Tuning a nanobody against a CBS domain protein

The starting design is a 112-residue nanobody, modelled against a mostly helical patch of its target, a CBS domain protein. All structures and binding effects described here are computed, and none has been measured.

Target sequence: MRVAEIMTRDVHFLSPDASVQQAARLMAELDVGALPVGEAADLRGILTDRDVLIRVVAQGRDPATTPVAAVMSSDVLTCTGEEPVEAVLLRMESRQVRRVPVLEEGRVVGMLGARAILAVAGKAAADDGGPGGRGPLR

Starting nanobody sequence: EVQLVESGGGLVQAGGSLRLSCVASGILVRDHVMAWYRQPPGNERDWVATIGPRRTVYADSVKGRFTVSRDNAKNTLYLQMNSLEPEDTATYYCWDTEKGIWGQGTLVTVSS

Computed backbone of the complex, before any changes:
Amino acid sequence: MRVAEIMTRDVHFLSPDASVQQAARLMAELDVGALPVGEAADLRGILTDRDVLIRVVAQGRDPATTPVAAVMSSDVLTCTGEEPVEAVLLRMESRQVRRVPVLEEGRVVGMLGARAILAVAGKAAADDGGPGGRGPLR
Amino acid sequence: EVQLVESGGGLVQAGGSLRLSCVASGILVRDHVMAWYRQPPGNERDWVATIGPRRTVYADSVKGRFTVSRDNAKNTLYLQMNSLEPEDTATYYCWDTEKGIWGQGTLVTVSS
């Protein structure tokens, strides 16, 4: 199964200038733990709920006045639509990320979530058990 | 700077076994997510397996027959191929997913 078959195509971006509070509200509304920062043709970074906890709350910063750009990660793990979902899951585990942008020719065309991969892998494992790795996603 | 060199390919009879090696320099194989791919003659590269820090995932076509391992002392990635079939005939490549670097490949031919 390829990334393009299960990725979310409706991608919501954070502005680098948005407040962390606005970012957290959007994460809650969309029920996601990470959002890309920038725009489809200009991916600038990624912000996770863990980034908010560690880089804002734990540091005593005010979420209402802290811009996303100040606390986002600029080294973003990405993938392409043609990659096998199982292989991308291992890269996500290694980097301890749960959502990755999907790029096509330098543009973000989707988002891949670990939950979506696991849902498909759970069905495949029920139908055809394999020697694949074992352990929880992080 | 980063180099991957595959070896161990050759001609083998169907049902046989072969072990491929990928010797790395410029990286430590224990620290990287590494992969094996193969390119059958006249076809696109197909994913074979990916080895991460804690587990390995395999393509359905090779599950139970192929095993990936590392030897950290030799900085080498291995692909143990058992119960080989003519459909396994391909050039096999190792790939460093972190650096985006491919080896030059080693040819495996499985005869019936």
């Amino acid at each position: 199964m390829r990334v393009a078959e299960i990725m979310t195509r409706d991608v919501h971006f954070l502005s680098p200038d948005a407040s962390v509070q606005q970012a957290a509200r959007l994460m809650a509304e969309l029920d996601v733990g990470a959002l890309p920062v920038g725009e489809a043709a200009d991916l600038r970074g990624i912000l996770t709920d863990r980034d908010v906890l560690i880089r804002v709350v734990a540091q005593g910063r005010d979420p209402a006045t802290t811009p996303v750009a100040a606390v986002m990660s600029s080294d973003v793990l990405t993938c392409t639509g043609e990659e096998p979902v199982e292989a991308v899951l291992l890269r996500m585990e290694s980097r301890q990320v749960r959502r990755v942008p999907v790029l096509e020719e330098g543009r973000v065309v989707g988002m891949l979530g670990a939950r979506a991969i696991l849902a498909v892998a759970g069905k495949a494992a029920a139908d055809d058990g394999g020697p694949g790795g074992r352990g929880p996603l992080r | 700077e980063v180099q991957l060199v595959e070896s161990g390919g050759g001609l083998v009879q169907a049902g046989g076994s072969l072990r491929l090696s990928c010797v790395a320099s410029g990286i430590l194989v224990r620290d990287h997510v590494m992969a094996w791919y193969r390119q059958p003659p006249g076809n696109e590269r197909d994913w074979v397996a990916t080895i991460g820090p804690r587990r390995t995932v395999y393509a359905d076509s090779v599950k139970g027959r192929f095993t990936v391992s590392r030897d950290n002392a030799k900085n080498t990635l291995y692909l143990q191929m058992n119960s080989l079939e003519p459909e396994d005939t391909a050039t096999y490549y190792c790939w460093d997913t972190e650096k985006g670097i491919w080896g030059q490949g080693t040819l495996v031919t499985v005869s019936s």

Residues are numbered sequentially along each chain, with no antibody numbering scheme. The nanobody leans mainly on its CDR2 loop. Its Thr50 rests against target Ala87 and Leu90, its Val57 against target Glu86 and Leu90, and its Pro53 against target Ser94. Binder Arg55 also lies on target Leu90 and forms a salt bridge with target Glu93. Outside that loop, framework Trp47 covers target Pro84 and Ala87, while Thr97 in CDR3 meets target Arg91. Each variant is built from, and compared with, the best design so far, called the reference.

The first variant is Arg54→Tyr/Thr56→Pro/Thr97→Tyr. Binder Arg54 and Thr56, both in CDR2, have no consistent contact with the target, whereas Thr97 sits against target Arg91. Compared with the reference, predicted binding is far worse, and the variant is dropped. No reliable bound arrangement emerges. Proline could strain the backbone, or tyrosine could crowd target Arg91, but the three effects cannot be separated.

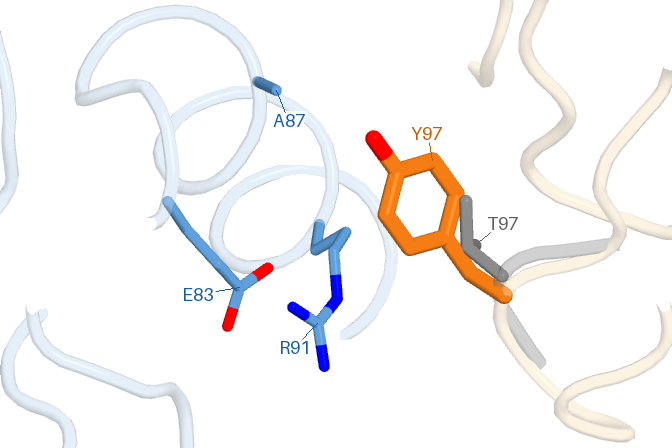
Thr97→Tyr, with the variant laid onto the earlier design's pose, showing the old side chain in gray, the new one in orange, and target Glu83, Ala87 and Arg91 in blue. Each close-up shows one of several predicted models, with close polar atoms joined by dashes; the text follows the consensus of the predictions, so the two can differ.

Arg54→Ile changes just one of those positions, replacing a charged residue that has no lasting target partner with a branched hydrophobic one. For this variant, predicted affinity declines sharply, and the nanobody cannot be placed with confidence. No lost contact explains this, though an effect on the shape of CDR2 is possible.

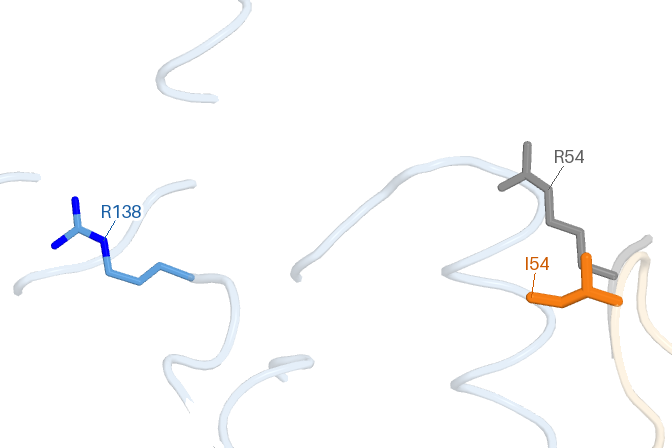
Arg54→Ile, shown with target Arg138.

Arg55→Ser shortens the binder side chain that lies across target Leu90 and pairs with target Glu93. The substitution greatly weakens predicted affinity, leaving no dependable model of the complex. Serine has neither arginine's reach nor its positive charge, so it probably gives up both interactions.

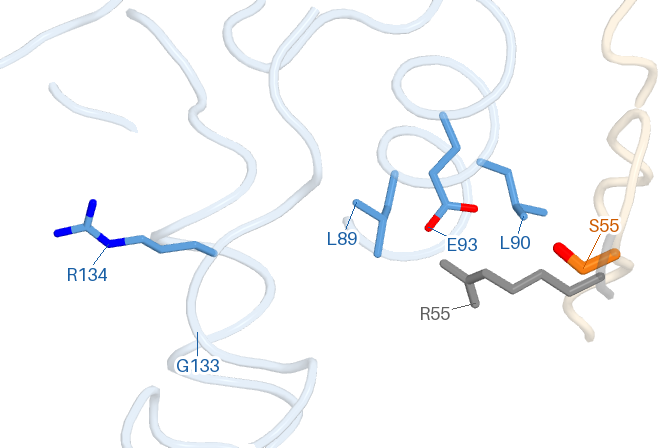
Arg55→Ser, with target residues including Leu89, Leu90 and Glu93.

Arg55→Thr offers the same target pair, Leu90 and Glu93, a side chain with one more methyl group than serine. Introducing it into the binder decreases computed affinity steeply, again without a settled placement. Both results suggest that a small polar residue cannot stand in for a long chain with a charged tip.

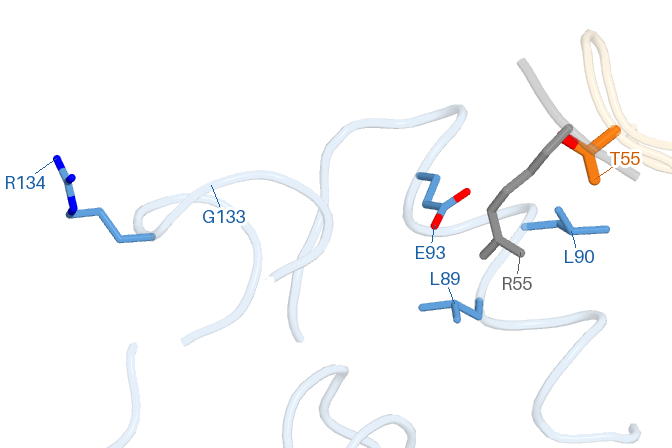
Arg55→Thr, with target residues including Leu89, Leu90 and Glu93.

Val57→Ile adds one carbon to the CDR2 residue nestled against target Glu86 and Leu90. With this substitution, the modelled association seems to deteriorate badly. The bound position becomes uncertain. Since the chemistry hardly changes, a plausible reading is that valine already fills the available space.

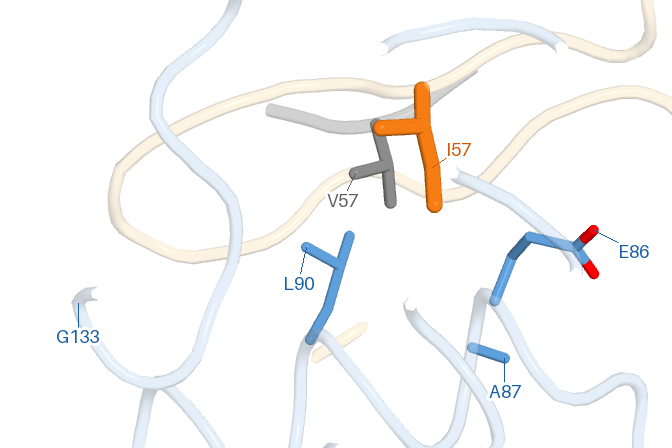
Val57→Ile, with target residues including Glu86, Ala87 and Leu90.

Glu98→Phe puts an aromatic ring in CDR3, where the glutamate only grazes target Ser94. Against the reference, it is predicted to bind far worse, and no convincing complex forms. That light contact explains little, but the negative charge may be useful near a helix carrying target Arg91 and Arg95.

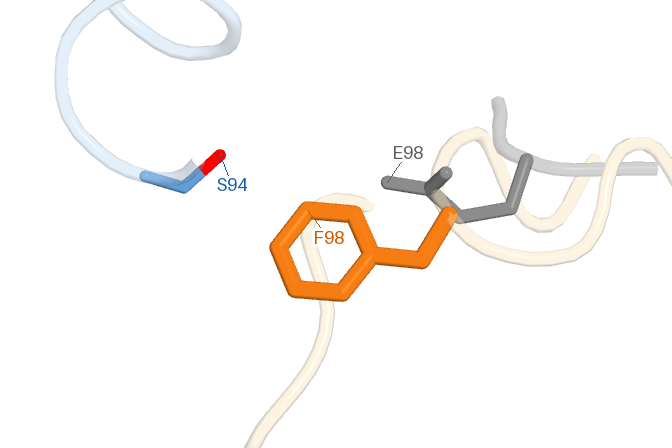
Glu98→Phe, shown with target Ser94.

Val33→Leu lengthens a CDR1 side chain that lightly brushes target Leu90, Arg91 and Ser94. For this variant, expected affinity falls a long way, and the nanobody has no well-defined position. Light contact need not mean spare room, and leucine may simply reach too far toward the helix.

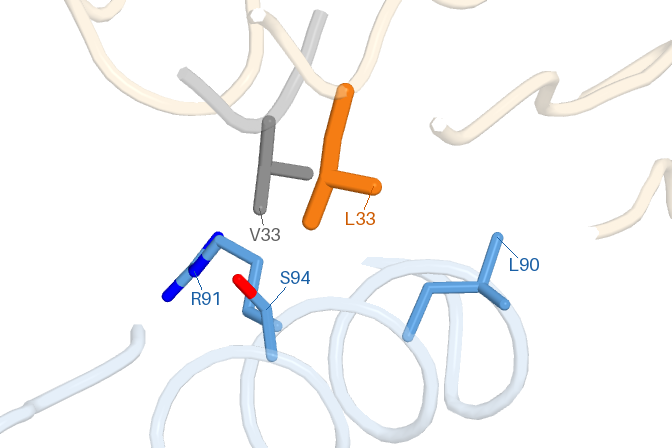
Val33→Leu, shown with target Leu90, Arg91 and Ser94.

Ile51→Trp brings a large double ring to a CDR2 position that just reaches target Leu90. It severely weakens predicted affinity, and no trustworthy contacts can be read. The rigid bulk may disturb the neighbouring binder residues that face the target. The starting design remains the reference.

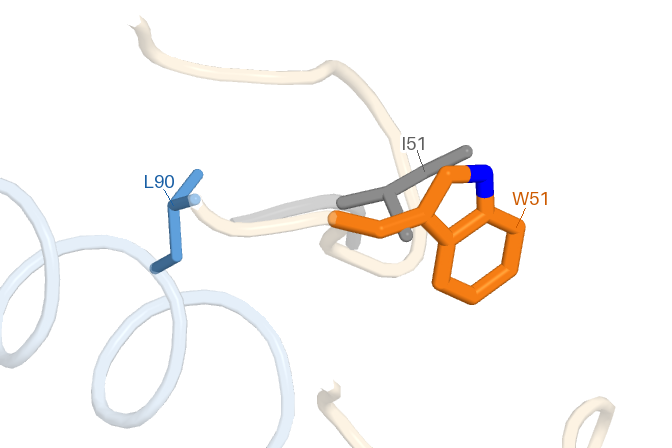
Ile51→Trp, shown with target Leu90.

Thr56→Ser removes a methyl group from a CDR2 residue with no regular target contact. Introducing it increases the binder's predicted affinity, and this variant becomes the reference. Serine has no regular contact either, so the gain appears indirect. Losing threonine's branch may let the backbone settle between binder Arg55 and Val57.

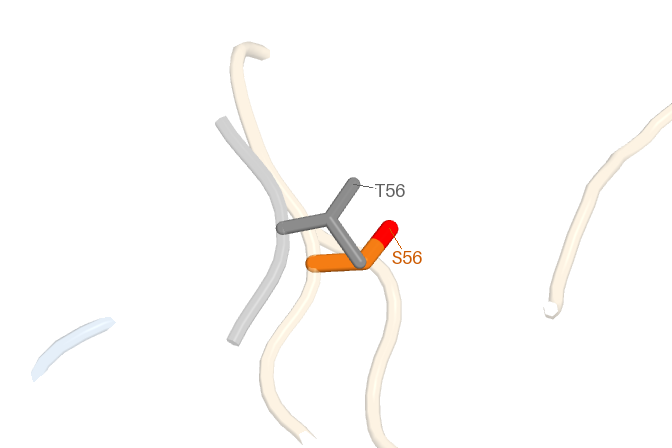
Thr56→Ser, with no target residue close enough to draw.

Gly100→Asn adds a polar side chain at a CDR3 position that does not consistently meet the target. With it, the modelled association seems to improve, so Asn100 joins Ser56 in the reference. The asparagine finds no stable target partner. It may make the loop less flexible than glycine does, but the contacts give no explanation.

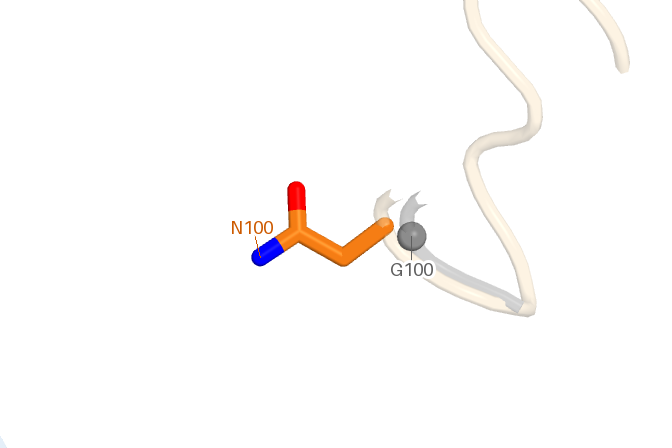
Gly100→Asn, with no target residue close enough to draw.

Ser56→Met places a long, flexible, hydrophobic side chain where the binder's serine now skims target Leu90. Predicted binding is about equivalent to the reference, and Ser56 stays. Methionine also only skims Leu90, so its extra length apparently adds little. Neither residue branches next to the backbone, which fits the reading offered for threonine.

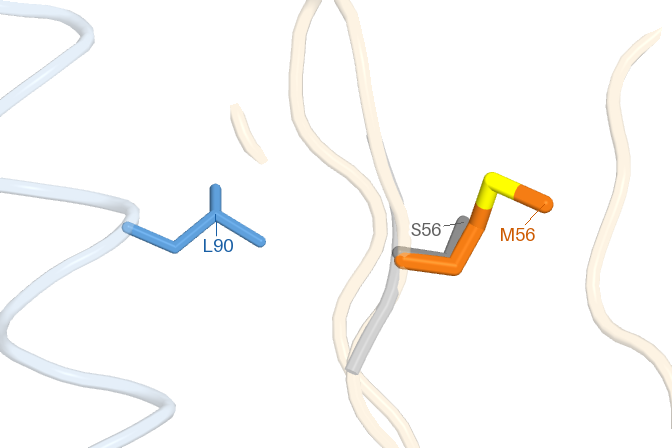
Ser56→Met, shown with target Leu90.

Ile51→Arg/Pro53→Leu/Arg54→Tyr reworks CDR2. Binder Ile51 has marginal contact with target Leu90, Pro53 rests on target Ser94, and Arg54 has no consistent partner. For this variant, predicted affinity improves, and all three substitutions enter the reference. Leu53 keeps the contact with target Ser94, Arg51 and Tyr54 make no persistent target contacts, and binder Val57 now also meets target Ala87.

The loop may sit more snugly, though no single substitution can take the credit. Tyr54 also appeared in the first variant, so its presence does not decide the outcome. Nor is arginine always required at position 54, despite the isoleucine result.

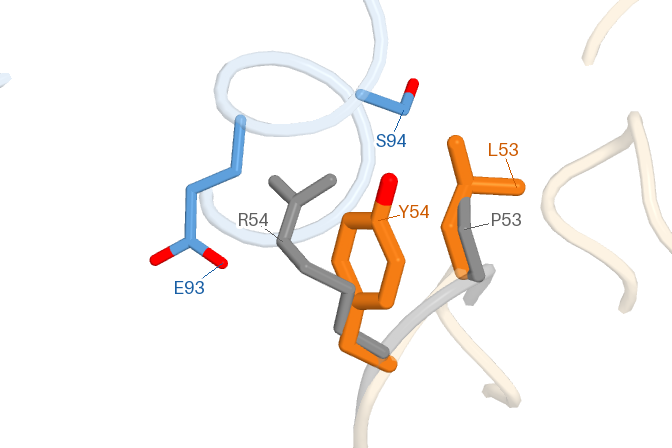
Pro53→Leu/Arg54→Tyr, shown with target Glu93 and Ser94.

Gly52→Ser adds a small side chain to a CDR2 residue in faint contact with target Leu90. It weakens predicted affinity, and glycine is kept. Ser52 does press against Leu90, but binder Leu53 loses its contact with target Ser94, and binder Val57 loses target Ala87. The new side chain probably props the loop away from the helix, so a local gain costs packing on either side.

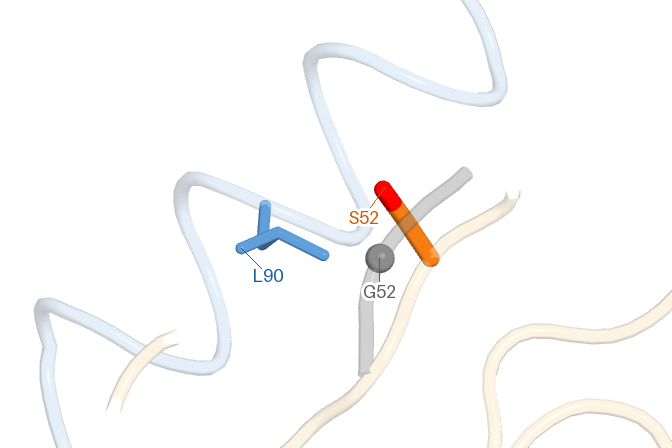
Gly52→Ser, shown with target Leu90.

Arg30→Lys exchanges one positive residue for another at a CDR1 position without sustained target contact. Introducing it leaves computed affinity essentially unchanged, and the reference keeps Arg30. Lysine likewise stays out of the interface, which probably explains the lack of effect.

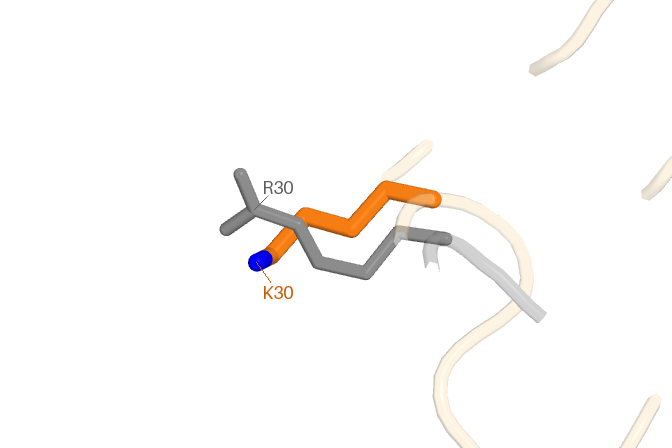
Arg30→Lys, with no target residue close enough to draw.

Val33→Trp enlarges the CDR1 valine, which in the current reference sits against target Arg91. With tryptophan there, the modelled association seems to deteriorate drastically, and valine stays. No credible binding position is found. Together with the leucine variant, this suggests a tight size limit.

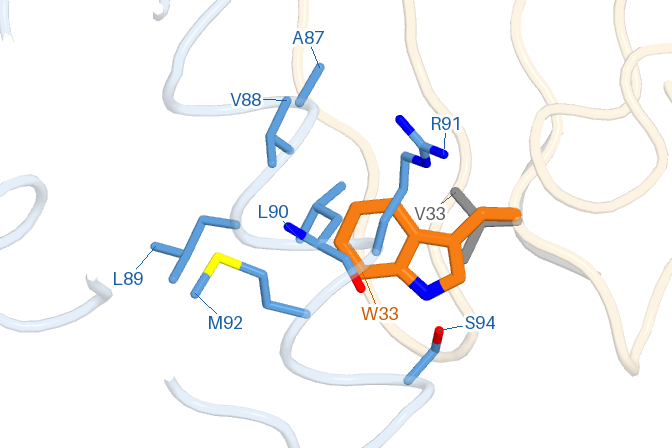
Val33→Trp, with the variant laid onto the earlier design's pose, among target residues including Leu90, Arg91 and Ser94.

The best design overall carries Ile51→Arg/Pro53→Leu/Arg54→Tyr/Thr56→Ser/Gly100→Asn. It is predicted to bind far better than the start, although confidence in its modelled interface is only moderate.

Final nanobody sequence: EVQLVESGGGLVQAGGSLRLSCVASGILVRDHVMAWYRQPPGNERDWVATRGLYRSVYADSVKGRFTVSRDNAKNTLYLQMNSLEPEDTATYYCWDTEKNIWGQGTLVTVSS

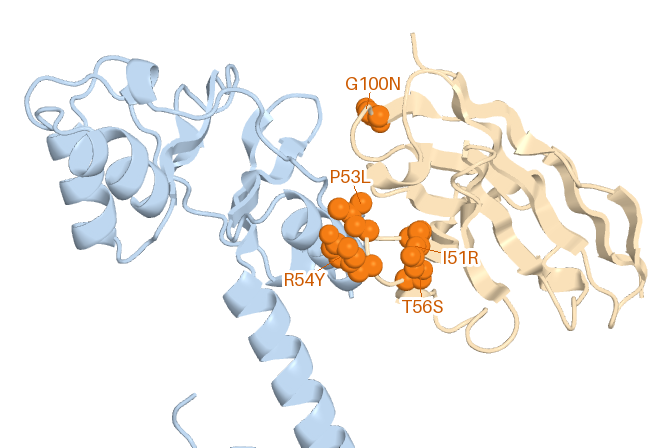
The whole final complex, with the target in pale blue, the binder in pale orange, and side chains that differ from the start as orange spheres.

The predictions favor a binder that fits closely around target Ala87 and Leu90 and complements the charges farther along the helix. In the final model, the aromatic binder Trp47 covers target Pro84, Glu86 and Ala87, while the compact Thr50 and Val57 both meet target Ala87 and Leu90. Binder Val33 and Thr97 offer small side chains to target Arg91, and Leu53 rests on target Ser94. Two salt bridges complete the surface, from binder Arg55 to target Glu93 and from binder Glu98 to target Arg95. Trp47 and Thr50 are never varied, so their roles rest on the modelled contacts alone.

On the binder, the favored choices are a long positive side chain at 55, a negative one at 98, valine at 33 and 57, and glycine at 52. The predictions argue against removing either charge, adding bulk at 33, 52 or 57, or placing tryptophan at 51 or isoleucine at 54. The predicted gains come from keeping the central contact residues and adjusting the loop positions around them.